# Fitting a nanobody to a DsrE family protein

The site on this DsrE family protein from Geovibrionaceae posed a mixed chemical problem. Its helices offered largely hydrophobic side chains, its strands offered backbone groups for hydrogen bonding, and nearby loops added polar and acidic residues. A binder had to cover the greasy surface while accommodating the polar groups around it.

Target sequence: MTDQTIVVHLSSDDPYKAGKAIRFAKRSLDHAEQSVIYLSAQGVKVVQRSSGGFTIPGTETNSLDAIREFLKDGGQIYAGKDCLKIFQIQPTDIIAGCEQADPAITFKYLMAENTKMISW

Starting nanobody (VHH, 122 residues): DVQLVESGGGSVQAGGSLRLSCAASGRTSGIFAAAWFRQAPGKEREFVVAIDLGFGGTSYADSVKGRFTISVDNAKDTVYLQMNSLKPEDTAVYYCAALATNEDTNLVSLYWGLGTQVTVSS

Predicted structure:
Amino acid sequence: MTDQTIVVHLSSDDPYKAGKAIRFAKRSLDHAEQSVIYLSAQGVKVVQRSSGGFTIPGTETNSLDAIREFLKDGGQIYAGKDCLKIFQIQPTDIIAGCEQADPAITFKYLMAENTKMISW
Amino acid sequence: DVQLVESGGGSVQAGGSLRLSCAASGRTSGIFAAAWFRQAPGKEREFVVAIDLGFGGTSYADSVKGRFTISVDNAKDTVYLQMNSLKPEDTAVYYCAALATNEDTNLVSLYWGLGTQVTVSS
């Protein structure tokens, strides 16, 4: 484990992109000090509880279950506050443990040493 | 690569206004967020404002809320900072920043401009 922070930016709710992002973020928990998912645009729908999630392509895993496991294992998730408002997603309809954030968070992470960011 | 060029800095008396521009060139299609930071002499670079270029979500530092407004002209790949009711404590070099995804690798890089000086006299 290194002092590295891995940030996964997900801006899509497409099951292939979102599934890949979730799996990458979960795997990063084994290799990095921090693994973070930042959700923007349609990506914020991925943590909406009432959606029921989707089956992650290539697996039998439900996306919301994978997200809950990621959080339980020490992962961090930020959902774009204005994006949640645009899609009318109430804070009470987001997976417990997700935080709301604004655009500044991604700059904060990328300005820090030992941070890498990948985007889907 | 992305190149960022700021303009519009200058000197103004307290209470005045300035509008900064940040023009992006190069591989601009991957840019998804932009920001302004500032640095006064002897201080660390501090956050001023950020914008998500997809949905226009914004975040302002408390010290500039209500006085500064960020906006975007997508046709010109340009981000603006309208600064009103300027105070001497706003004196700093203002830097444009952008986050861009390399569409071949999916890696995100942070790019900086060279900065533009803003001086506010009392």

Residues are numbered sequentially along each chain, not by an antibody scheme. Nothing was measured here: all structures and effects on binding were computed predictions.

In the starting model, the binder's Ala33, Ala35, Phe37, Ala50, Ala97, Leu99 and Leu110 surrounded the target's Phe107. In CDR2, Phe55 lay against target Ala41, Cys83, Ile86 and Phe87. In CDR3, Asn106 and Val108 made backbone hydrogen bonds to target Ser119 and Met117, respectively.

## 1. Phe32Leu

The predicted consequence of Phe32Leu, in CDR1, was much weaker binding than in the starting design. Leucine still touched target His9, as phenylalanine had, but binder Thr101 lost its contact with target Ser119. A flat ring may have suited the histidine, or supported the neighboring CDR3, better than a branched aliphatic chain.

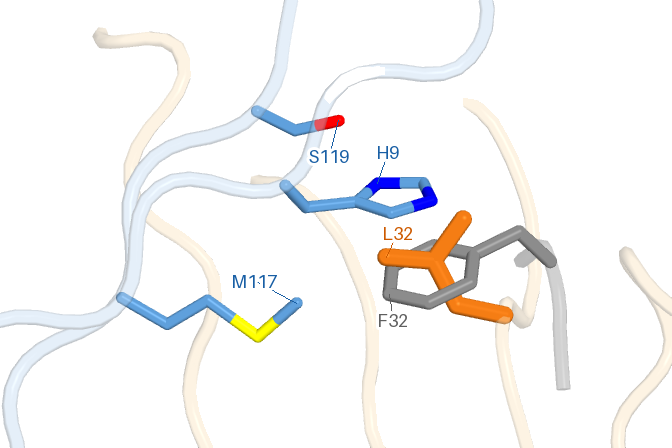
Phe32Leu beside target His9, Met117 and Ser119, with the old side chain gray, the new one orange and target residues blue. Only one of the repeated predictions is pictured each time, with dashes for its possible hydrogen bonds; some don't hold up in repeat predictions, and the text doesn't count them.

## 2. Asp52Tyr/Leu99Val/Leu107Ala/Leu110Phe

Next came Asp52Tyr/Leu99Val/Leu107Ala/Leu110Phe, which greatly worsened predicted binding. In CDR2, Tyr52 kept the contact with target Pro103 and added hydrogen bonds to Tyr38 and Thr106. In CDR3, the shorter Val99 no longer reached target Thr106, Ala107 stayed peripheral, and Phe110 kept the leucine's partners. Altered packing around target Phe107 may have outweighed the new hydrogen bonds, but no single substitution could be blamed.

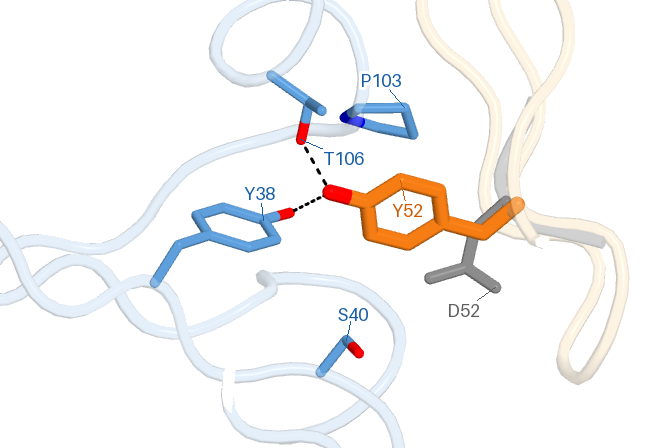
Asp52Tyr with target Tyr38, Ser40, Pro103 and Thr106.

## 3. Asn106His

Asn106His, in CDR3, pushed predicted binding neither up nor down and was not kept. Histidine preserved the hydrogen bonding to the backbone of target Ser119 and traded contact with Ile118 for contact with Trp120. Main-chain pairing is available to either residue, which probably explained the tolerance.

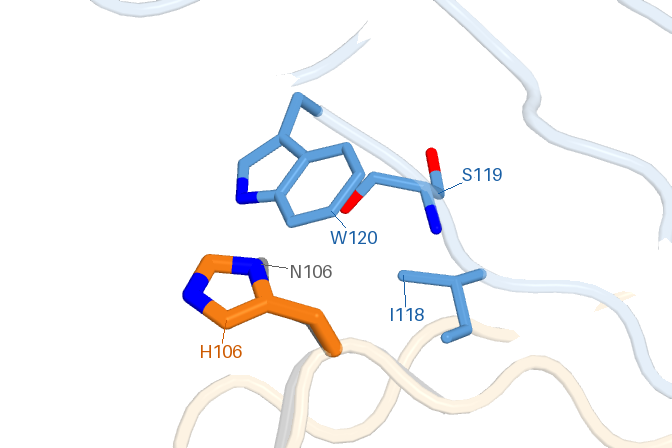
Asn106His with target Ile118, Ser119 and Trp120.

## 4. Ala35Val

Introduced into CDR1, Ala35Val was a setback for predicted binding. Valine still met target Phe107, but binder Ala97 lost that ring, Leu99 lost target Thr106, and binder Leu110 lost target Met111. The extra methyl groups apparently crowded a space that alanine already filled, holding neighboring residues off the helix.

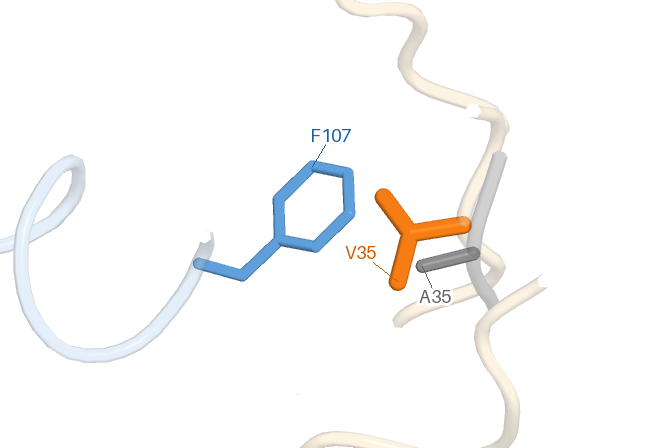
Ala35Val against target Phe107.

## 5. Gly54Lys

The Gly54Lys variant was compared with the starting design, and its predicted binding was judged better. Glycine had made no stable contact from this CDR2 position, whereas lysine rested against target Ala41. Its methylene chain plausibly covered unused surface while leaving the charged end exposed. This candidate became the best design so far.

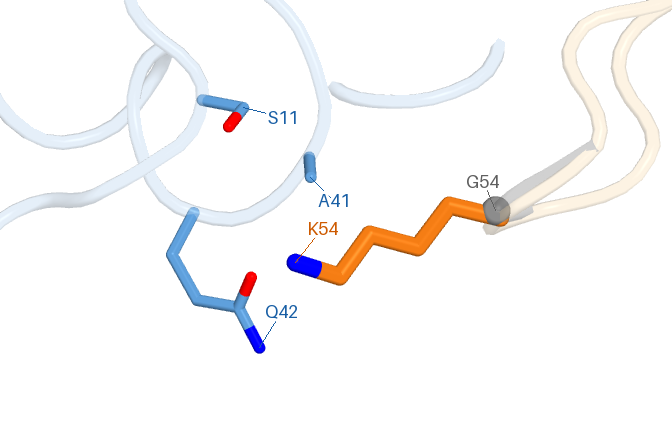
Gly54Lys near target Ser11, Ala41 and Gln42.

## 6. Ile51Trp

The computed consequence of Ile51Trp, in CDR2, was sharply weakened binding. Isoleucine had only grazed target Pro103, and tryptophan found no lasting partner. Binder Lys54 left target Ala41, and binder Leu107 replaced Asn106 against target Ile118. Position 51 usually points into a nanobody's own core, so the bulky indole may have distorted the base of the loop.

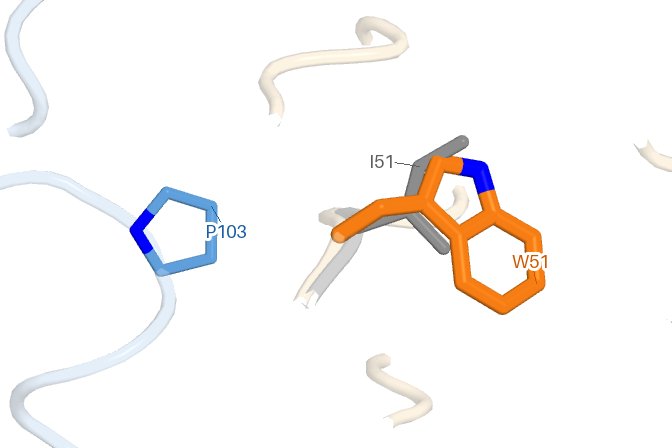
Ile51Trp with target Pro103.

## 7. Ala33Pro/Asp52Pro/Thr101Leu/Leu110Asp

Ala33Pro/Asp52Pro/Thr101Leu/Leu110Asp drove predicted binding far down. The nanobody adopted a different pose: Pro33 lay against target Leu71 and Lys72, Pro52 against Gln76, and Leu101 only brushed Lys72. Asp110 formed salt bridges with target Arg49 and Arg68. Putting a charge into the hydrophobic cluster and restricting two loops with proline could each have disfavored the original site, but their effects were not separated.

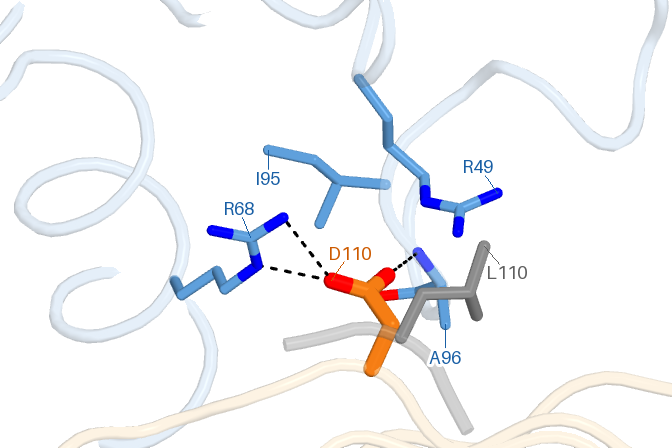
Leu110Asp with target Arg49, Arg68, Ile95 and Ala96, the old binder laid onto the new pose.

## 8. Ala50Glu

In CDR2, Ala50Glu was a severe setback for modelled binding. Glutamate kept alanine's contacts with target Pro103 and Phe107 and added a hydrogen bond to the backbone of Ala104, while binder Lys54 lost target Ala41. That bond probably could not repay the cost of squeezing a carboxylate into a tight, nonpolar space and stripping away its water.

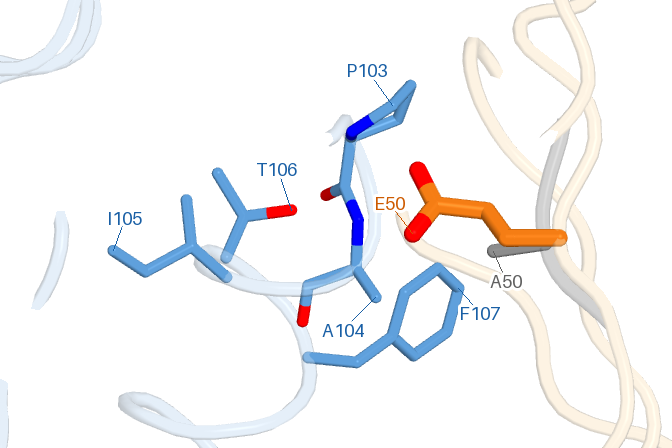
Ala50Glu beside target Pro103, Ala104 and Phe107.

## 9. Leu110Ile

The binder's Leu110Ile variant was judged equivalent in predicted binding to the best design so far, and was set aside. From CDR3, isoleucine still reached target Phe107 and Leu110, though no longer Met111. A hydrophobe of the same size appeared sufficient.

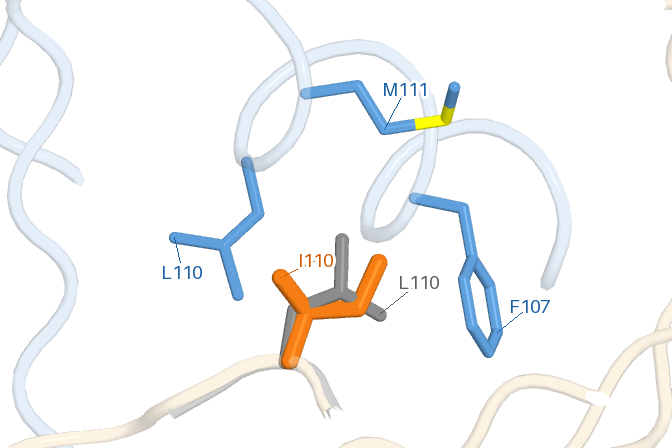
Binder Leu110Ile with target Phe107, Leu110 and Met111.

## 10. Phe32His/Phe55Leu/Thr101Val/Leu107Arg

The predicted consequence of Phe32His/Phe55Leu/Thr101Val/Leu107Arg was preserved binding, and the set was not adopted. His32 only skimmed target His9. Leu55 gave up target Cys83 but held Ala41, Ile86 and Phe87, and Val101 stayed on Ser119. Arg107 reached target Ile118 and Lys116, bringing like charges together, while binder Asn106 and Val108 lost Ile118 and Lys54 lost Ala41.

Gains and losses may have cancelled. The contrast with Phe32Leu was consistent with a preference for a ring at position 32, although histidine was never tried alone.

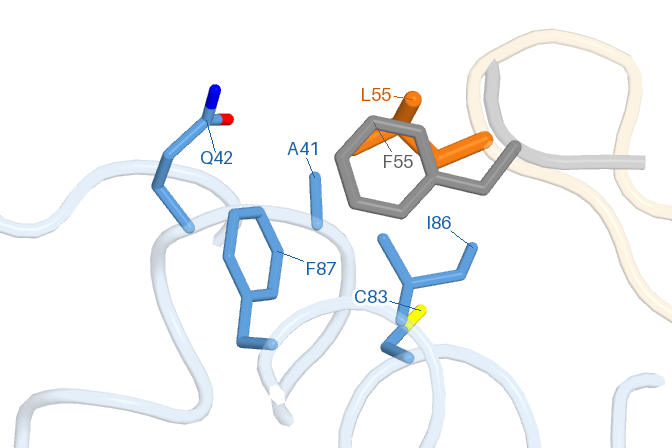
Phe55Leu with target Ala41, Gln42, Cys83, Ile86 and Phe87.

## 11. Asn106His

Asn106His returned, now alongside Lys54, and left predicted binding about where it was. Histidine again exchanged target Ile118 for Trp120 and kept the bonding to Ser119, reinforcing the idea that the backbone mattered most here. The best design so far retained asparagine.

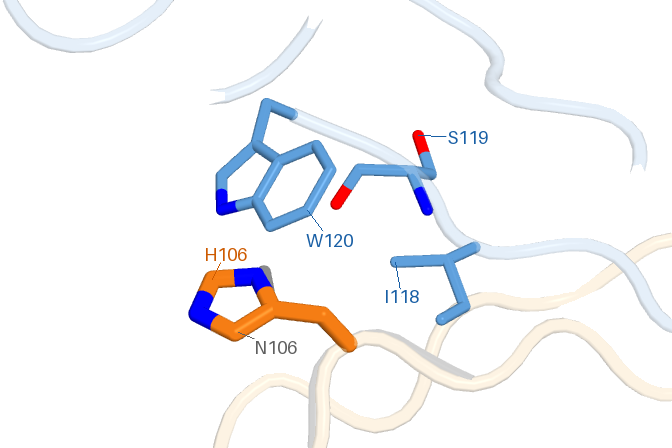
Asn106His in the Lys54 design, with target Ile118, Ser119 and Trp120.

## 12. Ala33Ser/Asp52Glu/Asn106His/Ser109Thr

Ala33Ser/Asp52Glu/Asn106His/Ser109Thr pushed predicted binding upward, and all four were carried forward. Ser33 stayed against target Phe107, and the longer Glu52 reached a hydrogen bond with target Ser40 while keeping Pro103. His106 remained paired with target Ser119, and Thr109, like serine, had no steady partner. Binder Leu107 took over from residue 106 against target Ile118, and Thr58 lost its backbone hydrogen bond to target Asp82.

Glutamate's extra reach was a plausible contributor, but only Asn106His had been tested alone, and it had been neutral.

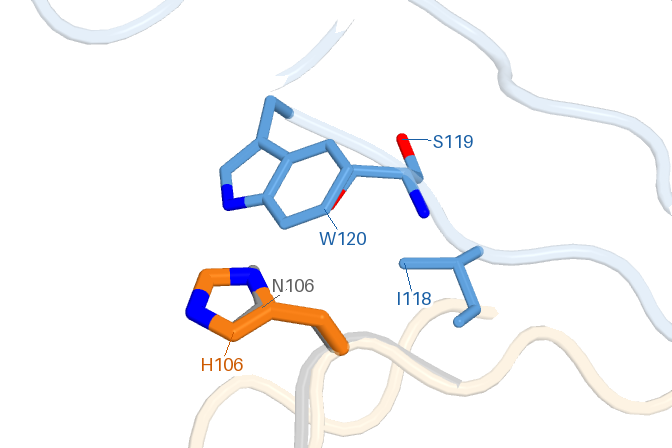
Asn106His, as part of the combined candidate, with target Ile118, Ser119 and Trp120.

## 13. Leu99Phe

Introduced into CDR3, Leu99Phe was a major setback for predicted binding. Phenylalanine touched the same target residues as leucine: Thr106, Phe107 and Leu110. Binder Thr58 regained its bond to target Asp82, but the binder's Leu110 lost the target's Leu110. These small shifts did not explain so large a drop, though the rigid ring may have fitted poorly in the crowded cluster.

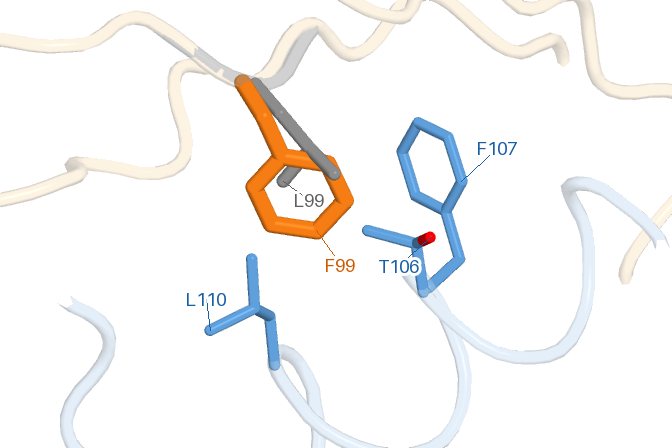
Leu99Phe against target Thr106, Phe107 and Leu110.

## 14. Gly57Pro

Set against the best design so far, the Gly57Pro variant was predicted to bind better and replaced it. Glycine had scarcely reached target Asp82 and Pro103, whereas proline nestled against both. Binder Phe55 also exchanged target Cys83 for Gln42. The compact ring probably filled a small gap and may have steadied CDR2.

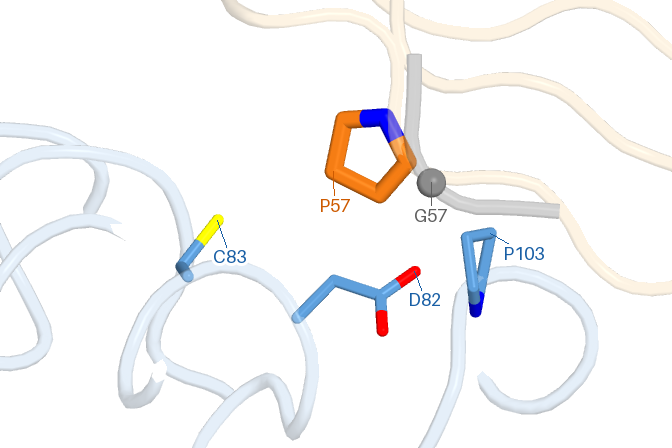
Gly57Pro with target Asp82, Cys83 and Pro103.

## 15. Pro57Arg

The modelled consequence of Pro57Arg was weakened binding. Arginine touched target Asp82 without forming a salt bridge and lost Pro103, which binder Ser59 picked up. Binder Phe55 lost target Gln42. The long, flexible chain seemed a poor match for this small space, despite the opposite charge nearby.

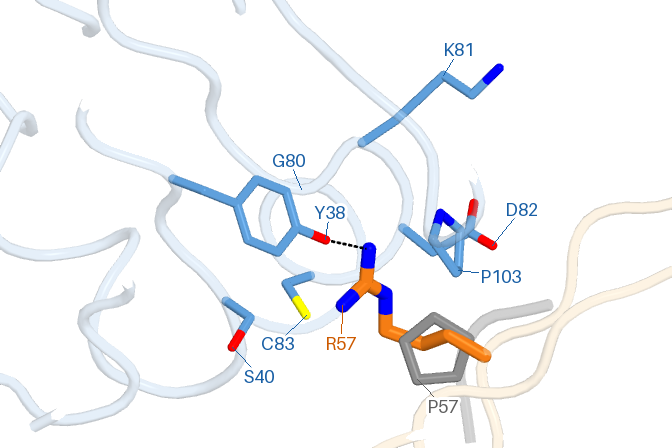
Pro57Arg among target Tyr38, Ser40, Asp82, Cys83 and Pro103.

## 16. Thr58Ser

Thr58Ser, in CDR2, left predicted binding essentially alone and was not kept. Both residues sat at the fringe of target Asp82 and Pro103, so threonine's methyl group probably contributed little.

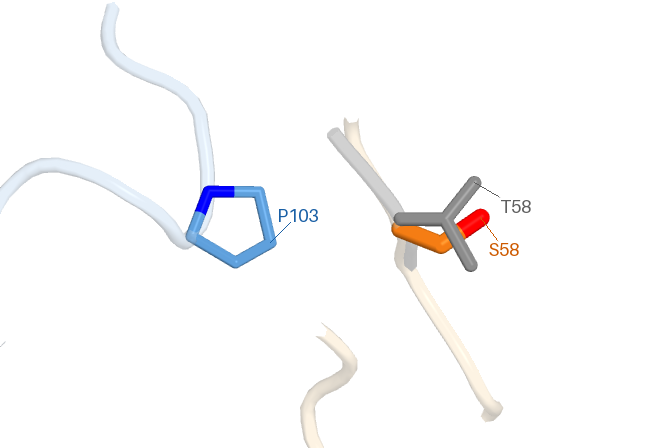
Thr58Ser near target Pro103.

## 17. Ser59Arg

Ser59Arg, also in CDR2, moved predicted binding in neither direction, and serine stayed. Arginine replaced the hydrogen bond to target Asp102 with a salt bridge. Competition from water and the cost of ordering a long side chain may have offset the added attraction.

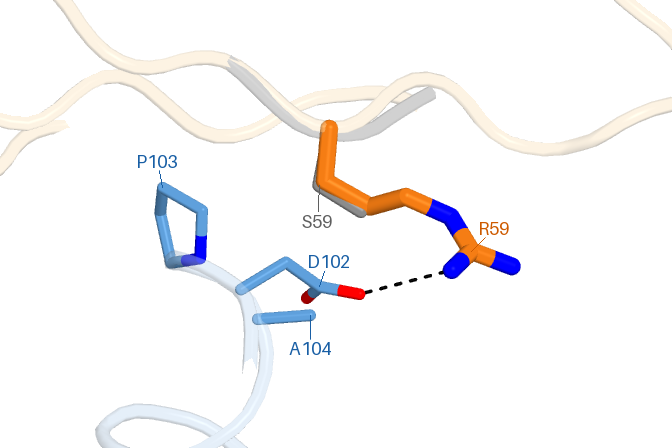
Ser59Arg with target Asp102, Pro103 and Ala104.

## 18. Pro57Thr

Pro57Thr was a neutral change for predicted binding, so proline remained. Threonine kept target Asp82 and lost Pro103, as arginine had, but without the penalty. This suggested that a compact side chain mattered more than the Pro103 contact or proline's ring itself.

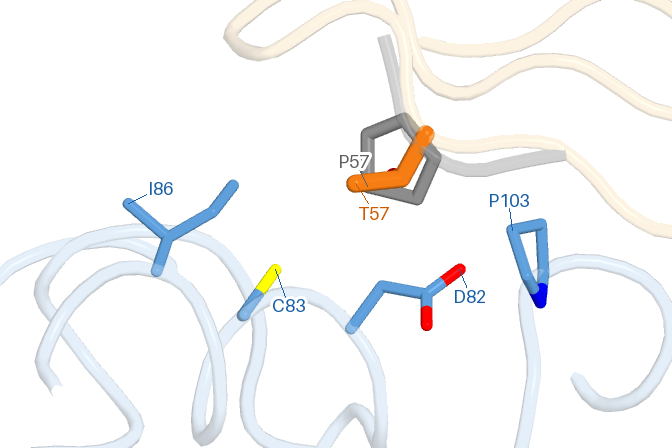
Pro57Thr with target Asp82, Cys83, Ile86 and Pro103.

## The resulting design

The best design overall was candidate 14, which carried Ala33Ser/Asp52Glu/Gly54Lys/Gly57Pro/Asn106His/Ser109Thr. It was predicted to bind far better than the start, with a confidently modelled interface. In its final model, Glu52 hydrogen-bonded to target Tyr38 rather than Ser40, and Lys54 to target Gln42.

Final sequence: DVQLVESGGGSVQAGGSLRLSCAASGRTSGIFSAAWFRQAPGKEREFVVAIELKFGPTSYADSVKGRFTISVDNAKDTVYLQMNSLKPEDTAVYYCAALATNEDTHLVTLYWGLGTQVTVSS

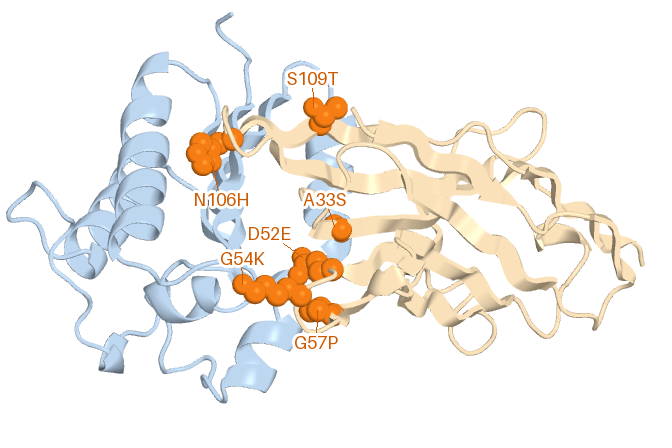
The whole final complex, with the target pale blue, the binder pale orange and side chains that differ from the start as orange spheres.

## What this target wants from a binder

The predictions favored a close, mostly hydrophobic fit around target Phe107, Leu110 and Met111. On the binder, that meant alanine at 35 and 50, leucine at 99, and leucine or isoleucine at 110. The framework's Phe37, Phe47 and Trp112 completed this face but were never varied.

Along the target strand, the models retained backbone pairing from binder positions 106 and 108, with asparagine or histidine serving equally at 106. Phenylalanine was preferred to leucine at 32, opposite target His9. The clearest computed gains came in CDR2, from lysine at 54 against target Ala41 and a compact residue at 57 against Asp82. The best design also kept a hydrophobe at 55 and had glutamate at 52, although the latter's benefit was never isolated.

The predictions disfavored extra bulk at 35, 51 and 99, a carboxylate at 50, and arginine at 57. New hydrogen bonds and salt bridges did not reliably help, and the better candidates filled unused space at the edge while keeping the packing around target Phe107.